Engineer: The target is an HTH hxlR-type domain-containing protein: MKNLYNLPCSIAQALNIIGDKWTLLIIRQLMLGYDTYSSIQERLEGIPSNLLSNRLKALEQDGLITAKLYQSHPPRYRYLLTESGRDLSDVFNSIILWGEKNLQKCHKKLTHSDCGHKIELTYYCPKCNKTINREDIVVTDSKHD

The starting antibody Fv, numbered sequentially along each chain, is: VH: QVQLQESGPGLVKPSETLSLTCTVSGFSVPIYDLHWVRQAPGKGLEWLGVIFWFGHTEYNTPFTSRLTISVDTSKNQFSLKLSSVTAADTAVYYCARRDDGGFDHWGQGTLVTVSS VL: EIVLTQSPDFQSVTPKEKVTITCRASQSVDHFLHWYQQKPDQSPKLLIKHASTLESGIPSRFSGSGSGTDFTLTINSLEAEDAATYYCQQGLENPSTFGQGTKLEIK

Analyst: Every structure and outcome here comes from a prediction model, with nothing measured in a lab.

Engineer: The first step is heavy-chain Arg98Leu in CDR-H3. The arginine lies against target Asn50 and hydrogen-bonds to its backbone and to target Asn54. What happens?

Analyst: Predicted affinity is about the same, so the start remains the running best. Leucine only grazes target Asn50, and heavy-chain Asp100 loses its backbone hydrogen bond to target Asn54. These bonds appear dispensable in this design.

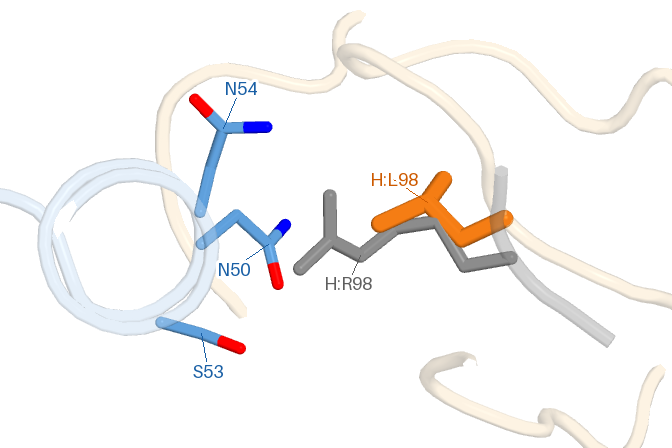
Heavy-chain Arg98Leu, with the old side chain gray, the new one orange, and target Asn50, Ser53 and Asn54 blue. These views use one predicted model apiece and draw its polar contacts as dashes; the text counts only contacts that most of the models share.

Engineer: What about heavy-chain Trp53Tyr in CDR-H2? The tryptophan hydrogen-bonds to target Ser53 and rests against target Leu56, Lys57 and Tyr79.

Analyst: Predicted affinity rises, and this becomes the running best. Tyrosine contacts target Lys57 and Tyr77 and hydrogen-bonds to target Tyr79. Target Lys57 loses a hydrogen bond to the heavy-chain Ile31 backbone but gains a salt bridge with heavy-chain Asp33, while heavy-chain Arg98 gains a hydrogen bond to target Asn50. The smaller ring may let these polar groups pair more favorably.

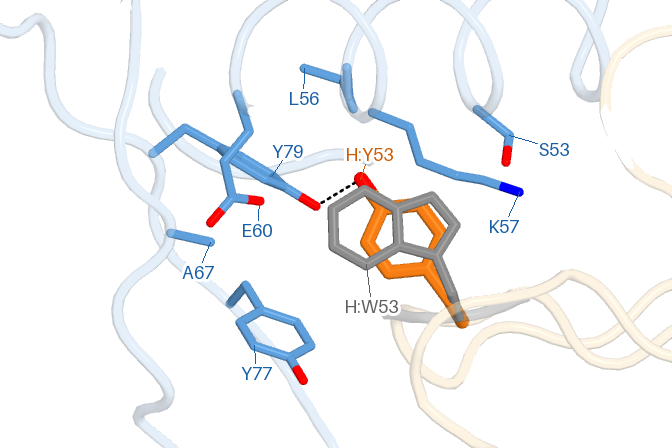
Heavy-chain Trp53Tyr with target Ser53, Leu56, Lys57, Tyr77 and Tyr79.

Engineer: Heavy-chain Asp33 in CDR-H1 has that salt bridge and a hydrogen bond to target Ser53. What does Asp33Leu do?

Analyst: It is predicted to destabilize the complex greatly, so aspartate stays. The model cannot place this variant reliably. Leucine's side chain can make neither interaction, and it probably leaves the target's lysine and serine facing a nonpolar surface.

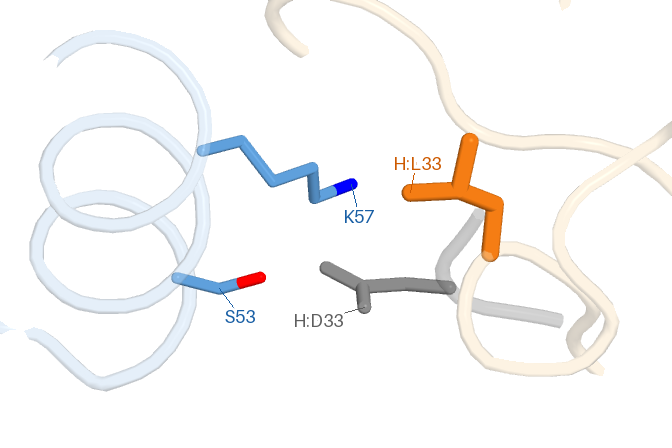
Heavy-chain Asp33Leu, laid onto the earlier design's pose, with target Ser53 and Lys57.

Engineer: And heavy-chain Tyr53Thr, replacing the ring that meets target Lys57, Tyr77 and Tyr79?

Analyst: That variant is expected to be a much weaker binder and is dropped. Its position on the target is uncertain. Threonine keeps a hydroxyl, but is probably too short to reach target Tyr79 or fill the ring's space.

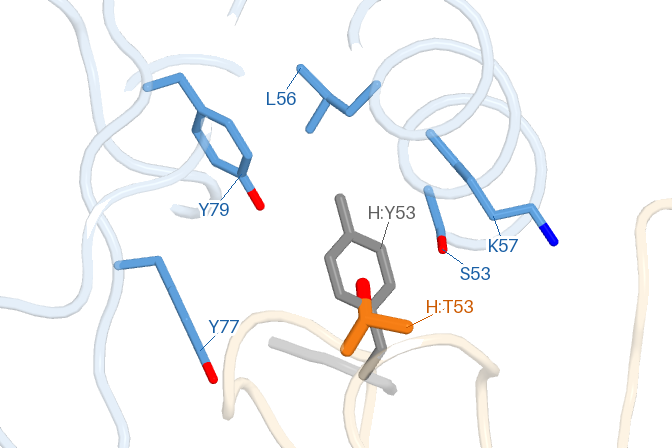
Heavy-chain Tyr53Thr with target Lys57, Tyr77 and Tyr79.

Engineer: Heavy-chain Gly55 in CDR-H2 makes a backbone-to-backbone hydrogen bond with target Pro75. How does Gly55Arg fare?

Analyst: Predicted affinity falls sharply, and glycine is kept. No dependable binding arrangement emerges. With the two backbones this close, there may be no room for a long side chain, or the loop may need a bend that glycine adopts most easily.

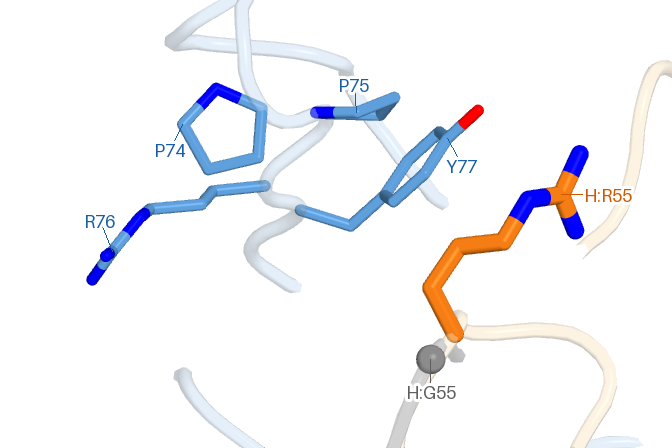
Heavy-chain Gly55Arg beside target Pro74, Pro75, Arg76 and Tyr77.

Engineer: The next step is heavy-chain Ile31Ser in CDR-H1, where isoleucine only brushes target Lys57. What is the effect?

Analyst: It is predicted to stabilize the complex and joins the running best. Serine has equally little contact with that lysine. Elsewhere, light-chain His50 now touches target Met1 and hydrogen-bonds to its backbone. A small polar residue may suit this edge of the interface, but the local contacts don't explain the gain.

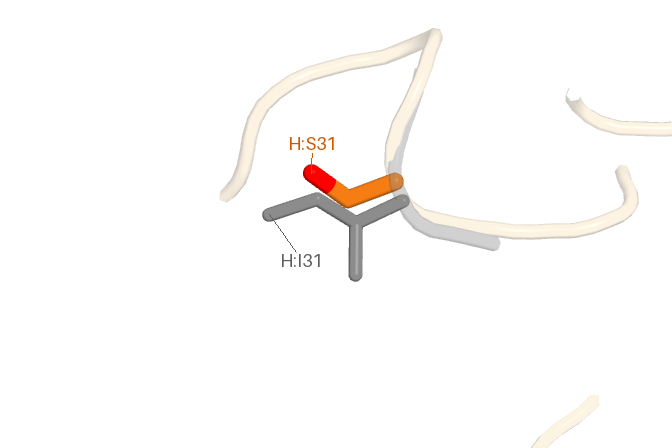
Close-up of heavy-chain Ile31Ser, with no target residue near enough to be drawn.

Engineer: Heavy-chain His56 in CDR-H2 lies against target Tyr37 and Arg76 and hydrogen-bonds to that arginine. What about His56Gln?

Analyst: Predicted affinity is lower, so histidine remains. Glutamine still meets target Tyr37 and forms a hydrogen bond to target Ser38, but lets go of target Arg76. The bond from light-chain His50 to target Met1 also disappears. The likely cost is the flat ring, which offers the arginine both a packing surface and a polar partner.

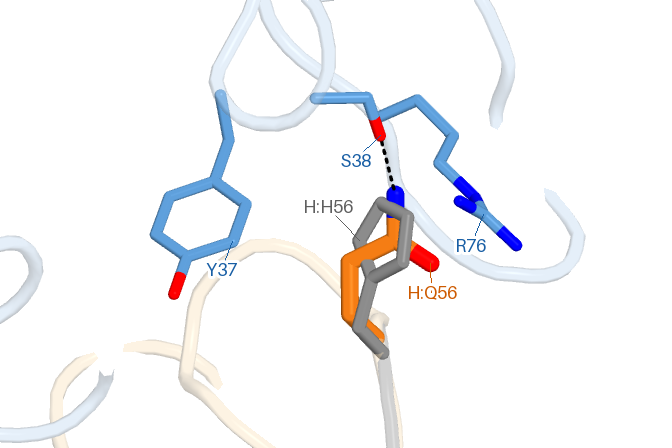
Heavy-chain His56Gln with target Tyr37, Ser38 and Arg76.

Engineer: What does heavy-chain Tyr53Asn give? The tyrosine still sits against target Lys57 and Tyr77 and bonds to target Tyr79.

Analyst: Predicted affinity is far lower, and tyrosine stays. The modelled placement is too uncertain to read contacts from. Asparagine and threonine can both hydrogen-bond, so their results together suggest that polarity cannot substitute for an aromatic ring's reach and surface here.

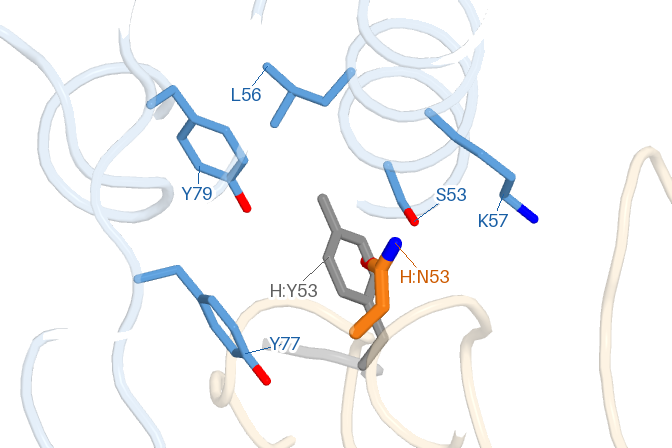
Heavy-chain Tyr53Asn with target Lys57, Tyr77 and Tyr79.

Engineer: Heavy-chain Pro30 in CDR-H1 has only glancing contact with target Tyr77. How does Pro30Thr compare?

Analyst: It is expected to be a stronger binder and becomes the running best. Threonine also just skims target Tyr77, while heavy-chain Thr73 in the framework now rests on target Pro75. Removing proline's backbone constraint may let the neighboring loops settle. The hydrogen bond from light-chain His50 to target Met1 is lost, so it seems inessential.

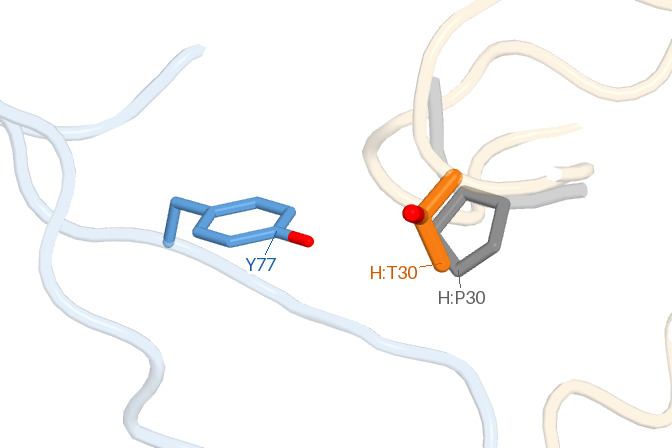
Heavy-chain Pro30Thr near target Tyr77.

Engineer: In the same loop, heavy-chain Tyr32 lightly touches target Lys57. What comes of Tyr32Trp?

Analyst: Predicted affinity hardly moves, and the mutation is not kept. Tryptophan makes similarly faint contact, and light-chain Gly91 loses its backbone hydrogen bond to target Asn50. The larger ring apparently finds no extra surface to cover.

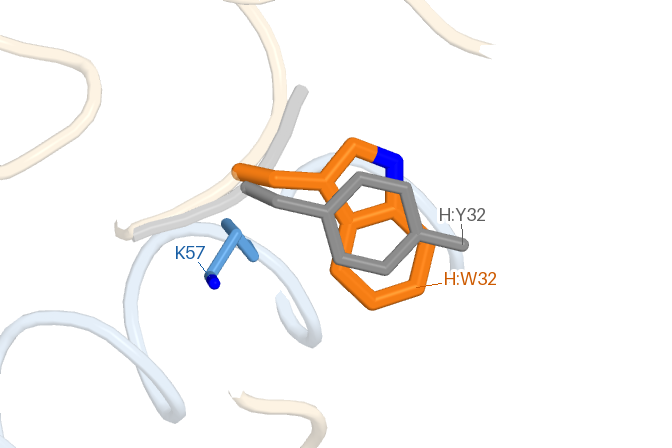
Heavy-chain Tyr32Trp near target Lys57.

Engineer: What about heavy-chain Gly55Glu, at the glycine whose backbone bonds to target Pro75?

Analyst: This is predicted to destabilize the complex severely, leaving the running best as it is. The model finds no convincing fit. Since positive and negative side chains both fare badly, crowding or backbone shape is a likelier cause than charge.

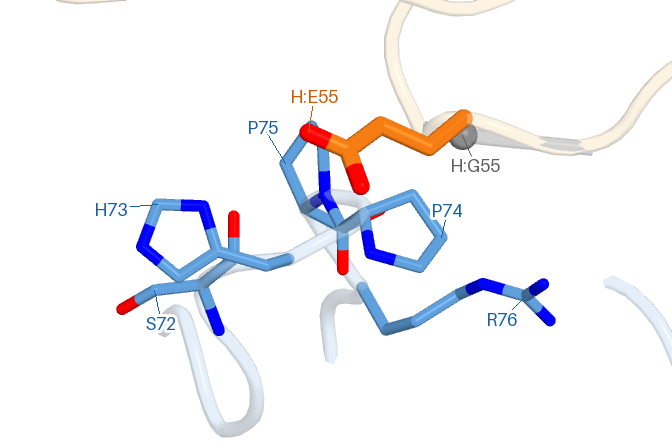
Heavy-chain Gly55Glu, laid onto the earlier design's pose, with target Pro74, Pro75 and Arg76.

Engineer: Heavy-chain Phe52 in CDR-H2 covers target Ser49, Asn50 and Ser53. What happens with Phe52Gln?

Analyst: Predicted affinity falls steeply, so phenylalanine is retained. There is no trustworthy structure for the new complex. Although those target residues are polar, their stretch of helix probably needs a broad, rigid packing partner, which flexible glutamine doesn't supply.

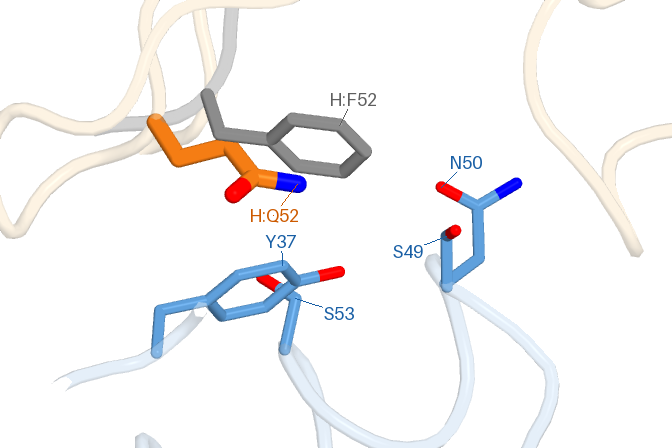
Heavy-chain Phe52Gln with target Tyr37, Ser49, Asn50 and Ser53.

Engineer: This step pairs light-chain Phe32Glu in CDR-L1 with light-chain His50Phe in CDR-L2. Both old residues touch target Met1, and the phenylalanine also touches target Leu51. What is the result?

Analyst: Predicted affinity is higher, and both mutations enter the running best. Neither new residue keeps a consistent contact with the target. Heavy-chain His56 gains a hydrogen bond to target Ser38, heavy-chain Arg98 comes near the like charge of target Lys57, and light-chain Gly91 loses its bond to target Asn50. These mixed changes don't clearly explain the gain, and neither mutation can be credited alone.

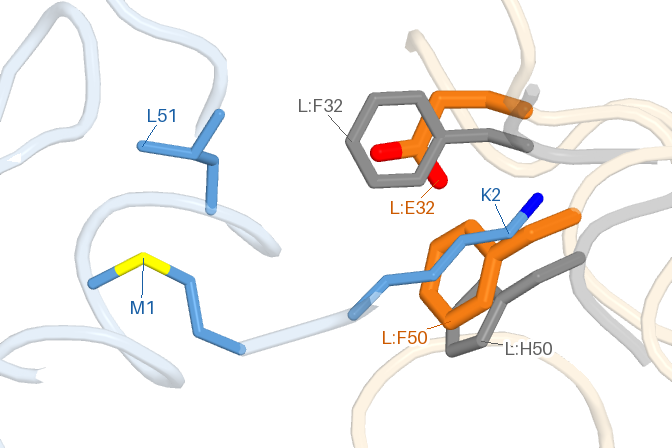
Light-chain Phe32Glu and His50Phe with target Met1, Lys2 and Leu51.

Engineer: Light-chain Thr53 in CDR-L2 has no persistent target contact. What does Thr53Glu do?

Analyst: It leaves predicted affinity essentially unchanged, and threonine stays. Glutamate doesn't engage the target either, so its charge probably faces solvent.

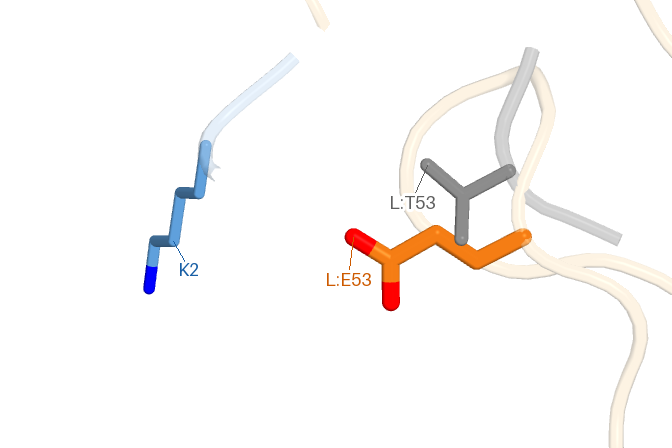
Light-chain Thr53Glu with target Lys2.

Engineer: Heavy-chain Asp100 in CDR-H3 hydrogen-bonds through its backbone to target Asn54. How about Asp100Ser?

Analyst: The variant is expected to bind about as well and is not carried forward. Serine preserves that bond, which needs no particular side chain. Light-chain Gly91 regains its bond to target Asn50 and heavy-chain Arg98 is no longer close to target Lys57, but heavy-chain His56 loses its bond to target Ser38. These shifts may offset one another.

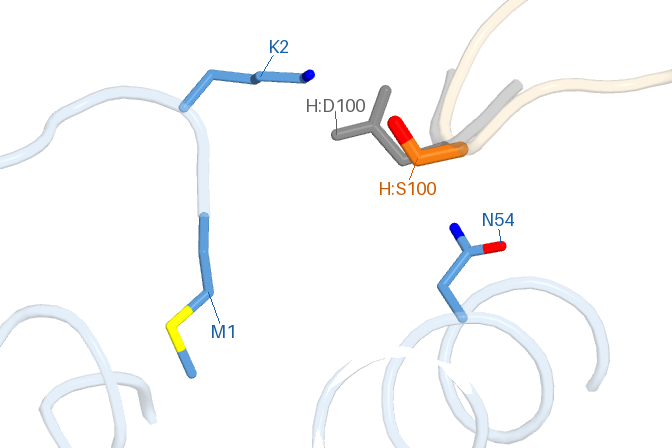
Heavy-chain Asp100Ser with target Met1, Lys2 and Asn54.

Engineer: And heavy-chain Asp100Glu, starting from the same backbone bond to target Asn54?

Analyst: Predicted affinity holds level, so aspartate remains. Glutamate keeps the bond and also leans on target Asn54, while heavy-chain His56 loses its bond to target Ser38. Among these three residues, neither charge nor length seems to matter much.

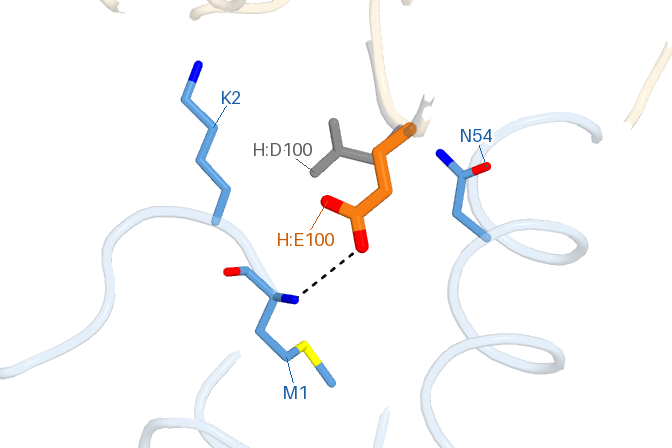
Heavy-chain Asp100Glu with target Met1, Lys2 and Asn54.

Engineer: Light-chain Leu92 in CDR-L3 just reaches target Pro48. What follows from Leu92Tyr?

Analyst: The complex is predicted to be about as stable, and leucine is kept. Aromatic rings can stack on proline, but this tyrosine only grazes target Pro48, probably too lightly to add anything.

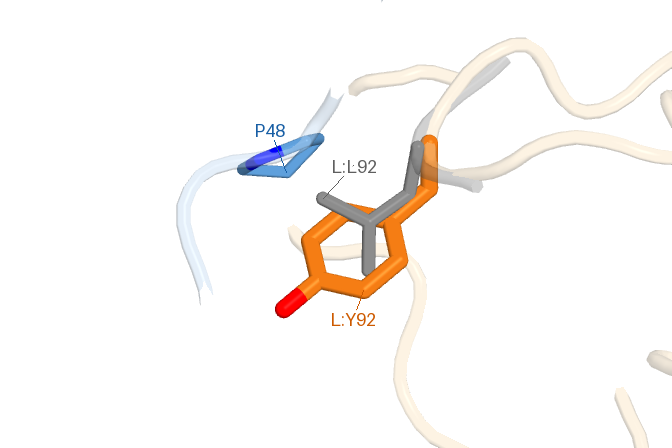
Light-chain Leu92Tyr near target Pro48.

Engineer: Which design ranks highest overall?

Analyst: The one carrying heavy-chain Pro30Thr, Ile31Ser and Trp53Tyr with light-chain Phe32Glu and His50Phe. Its predicted affinity is far higher than the start's, and its interface is modelled with confidence.

Its sequence is: VH: QVQLQESGPGLVKPSETLSLTCTVSGFSVTSYDLHWVRQAPGKGLEWLGVIFYFGHTEYNTPFTSRLTISVDTSKNQFSLKLSSVTAADTAVYYCARRDDGGFDHWGQGTLVTVSS VL: EIVLTQSPDFQSVTPKEKVTITCRASQSVDHELHWYQQKPDQSPKLLIKFASTLESGIPSRFSGSGSGTDFTLTINSLEAEDAATYYCQQGLENPSTFGQGTKLEIK

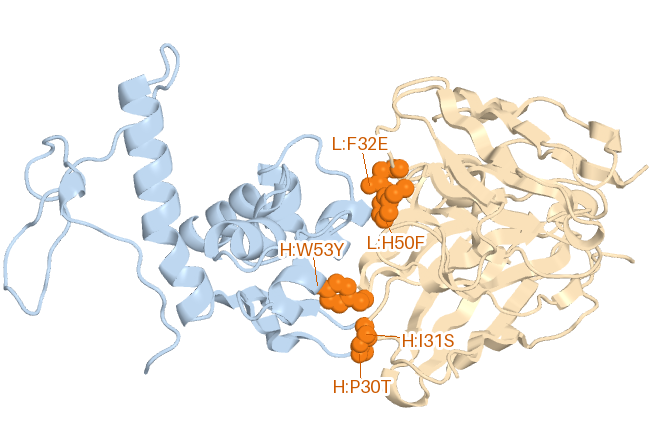
The whole final complex, with the target pale blue, the binder pale orange and side chains that differ from the start as orange spheres.

Engineer: So what does this target want from a binder?

Analyst: The predictions favor an interface built around heavy-chain CDR-H2. That means heavy-chain Phe52 against the target helix at Ser49, Asn50 and Ser53, and heavy-chain Tyr53 against target Lys57 and Tyr77, bonding to target Tyr79. They also favor heavy-chain Gly55 beside target Pro75, heavy-chain His56 against target Tyr37 and Arg76, and, in CDR-H1, acidic heavy-chain Asp33 paired with target Lys57. Heavy-chain Phe54 and Glu58 and light-chain Asn94 make contacts too, but no mutation tests them.

At the edges, the predictions prefer small polar residues at heavy-chain positions 30 and 31, and light-chain Glu32 and Phe50 as a pair. They are indifferent to the mutations tried at heavy-chain 32, 98 and 100 and light-chain 53 and 92. What they penalize most is trading the rings at heavy-chain 52 or 53 for smaller polar groups, putting a long side chain at heavy-chain 55, or replacing the acid at heavy-chain 33 with a hydrophobic residue.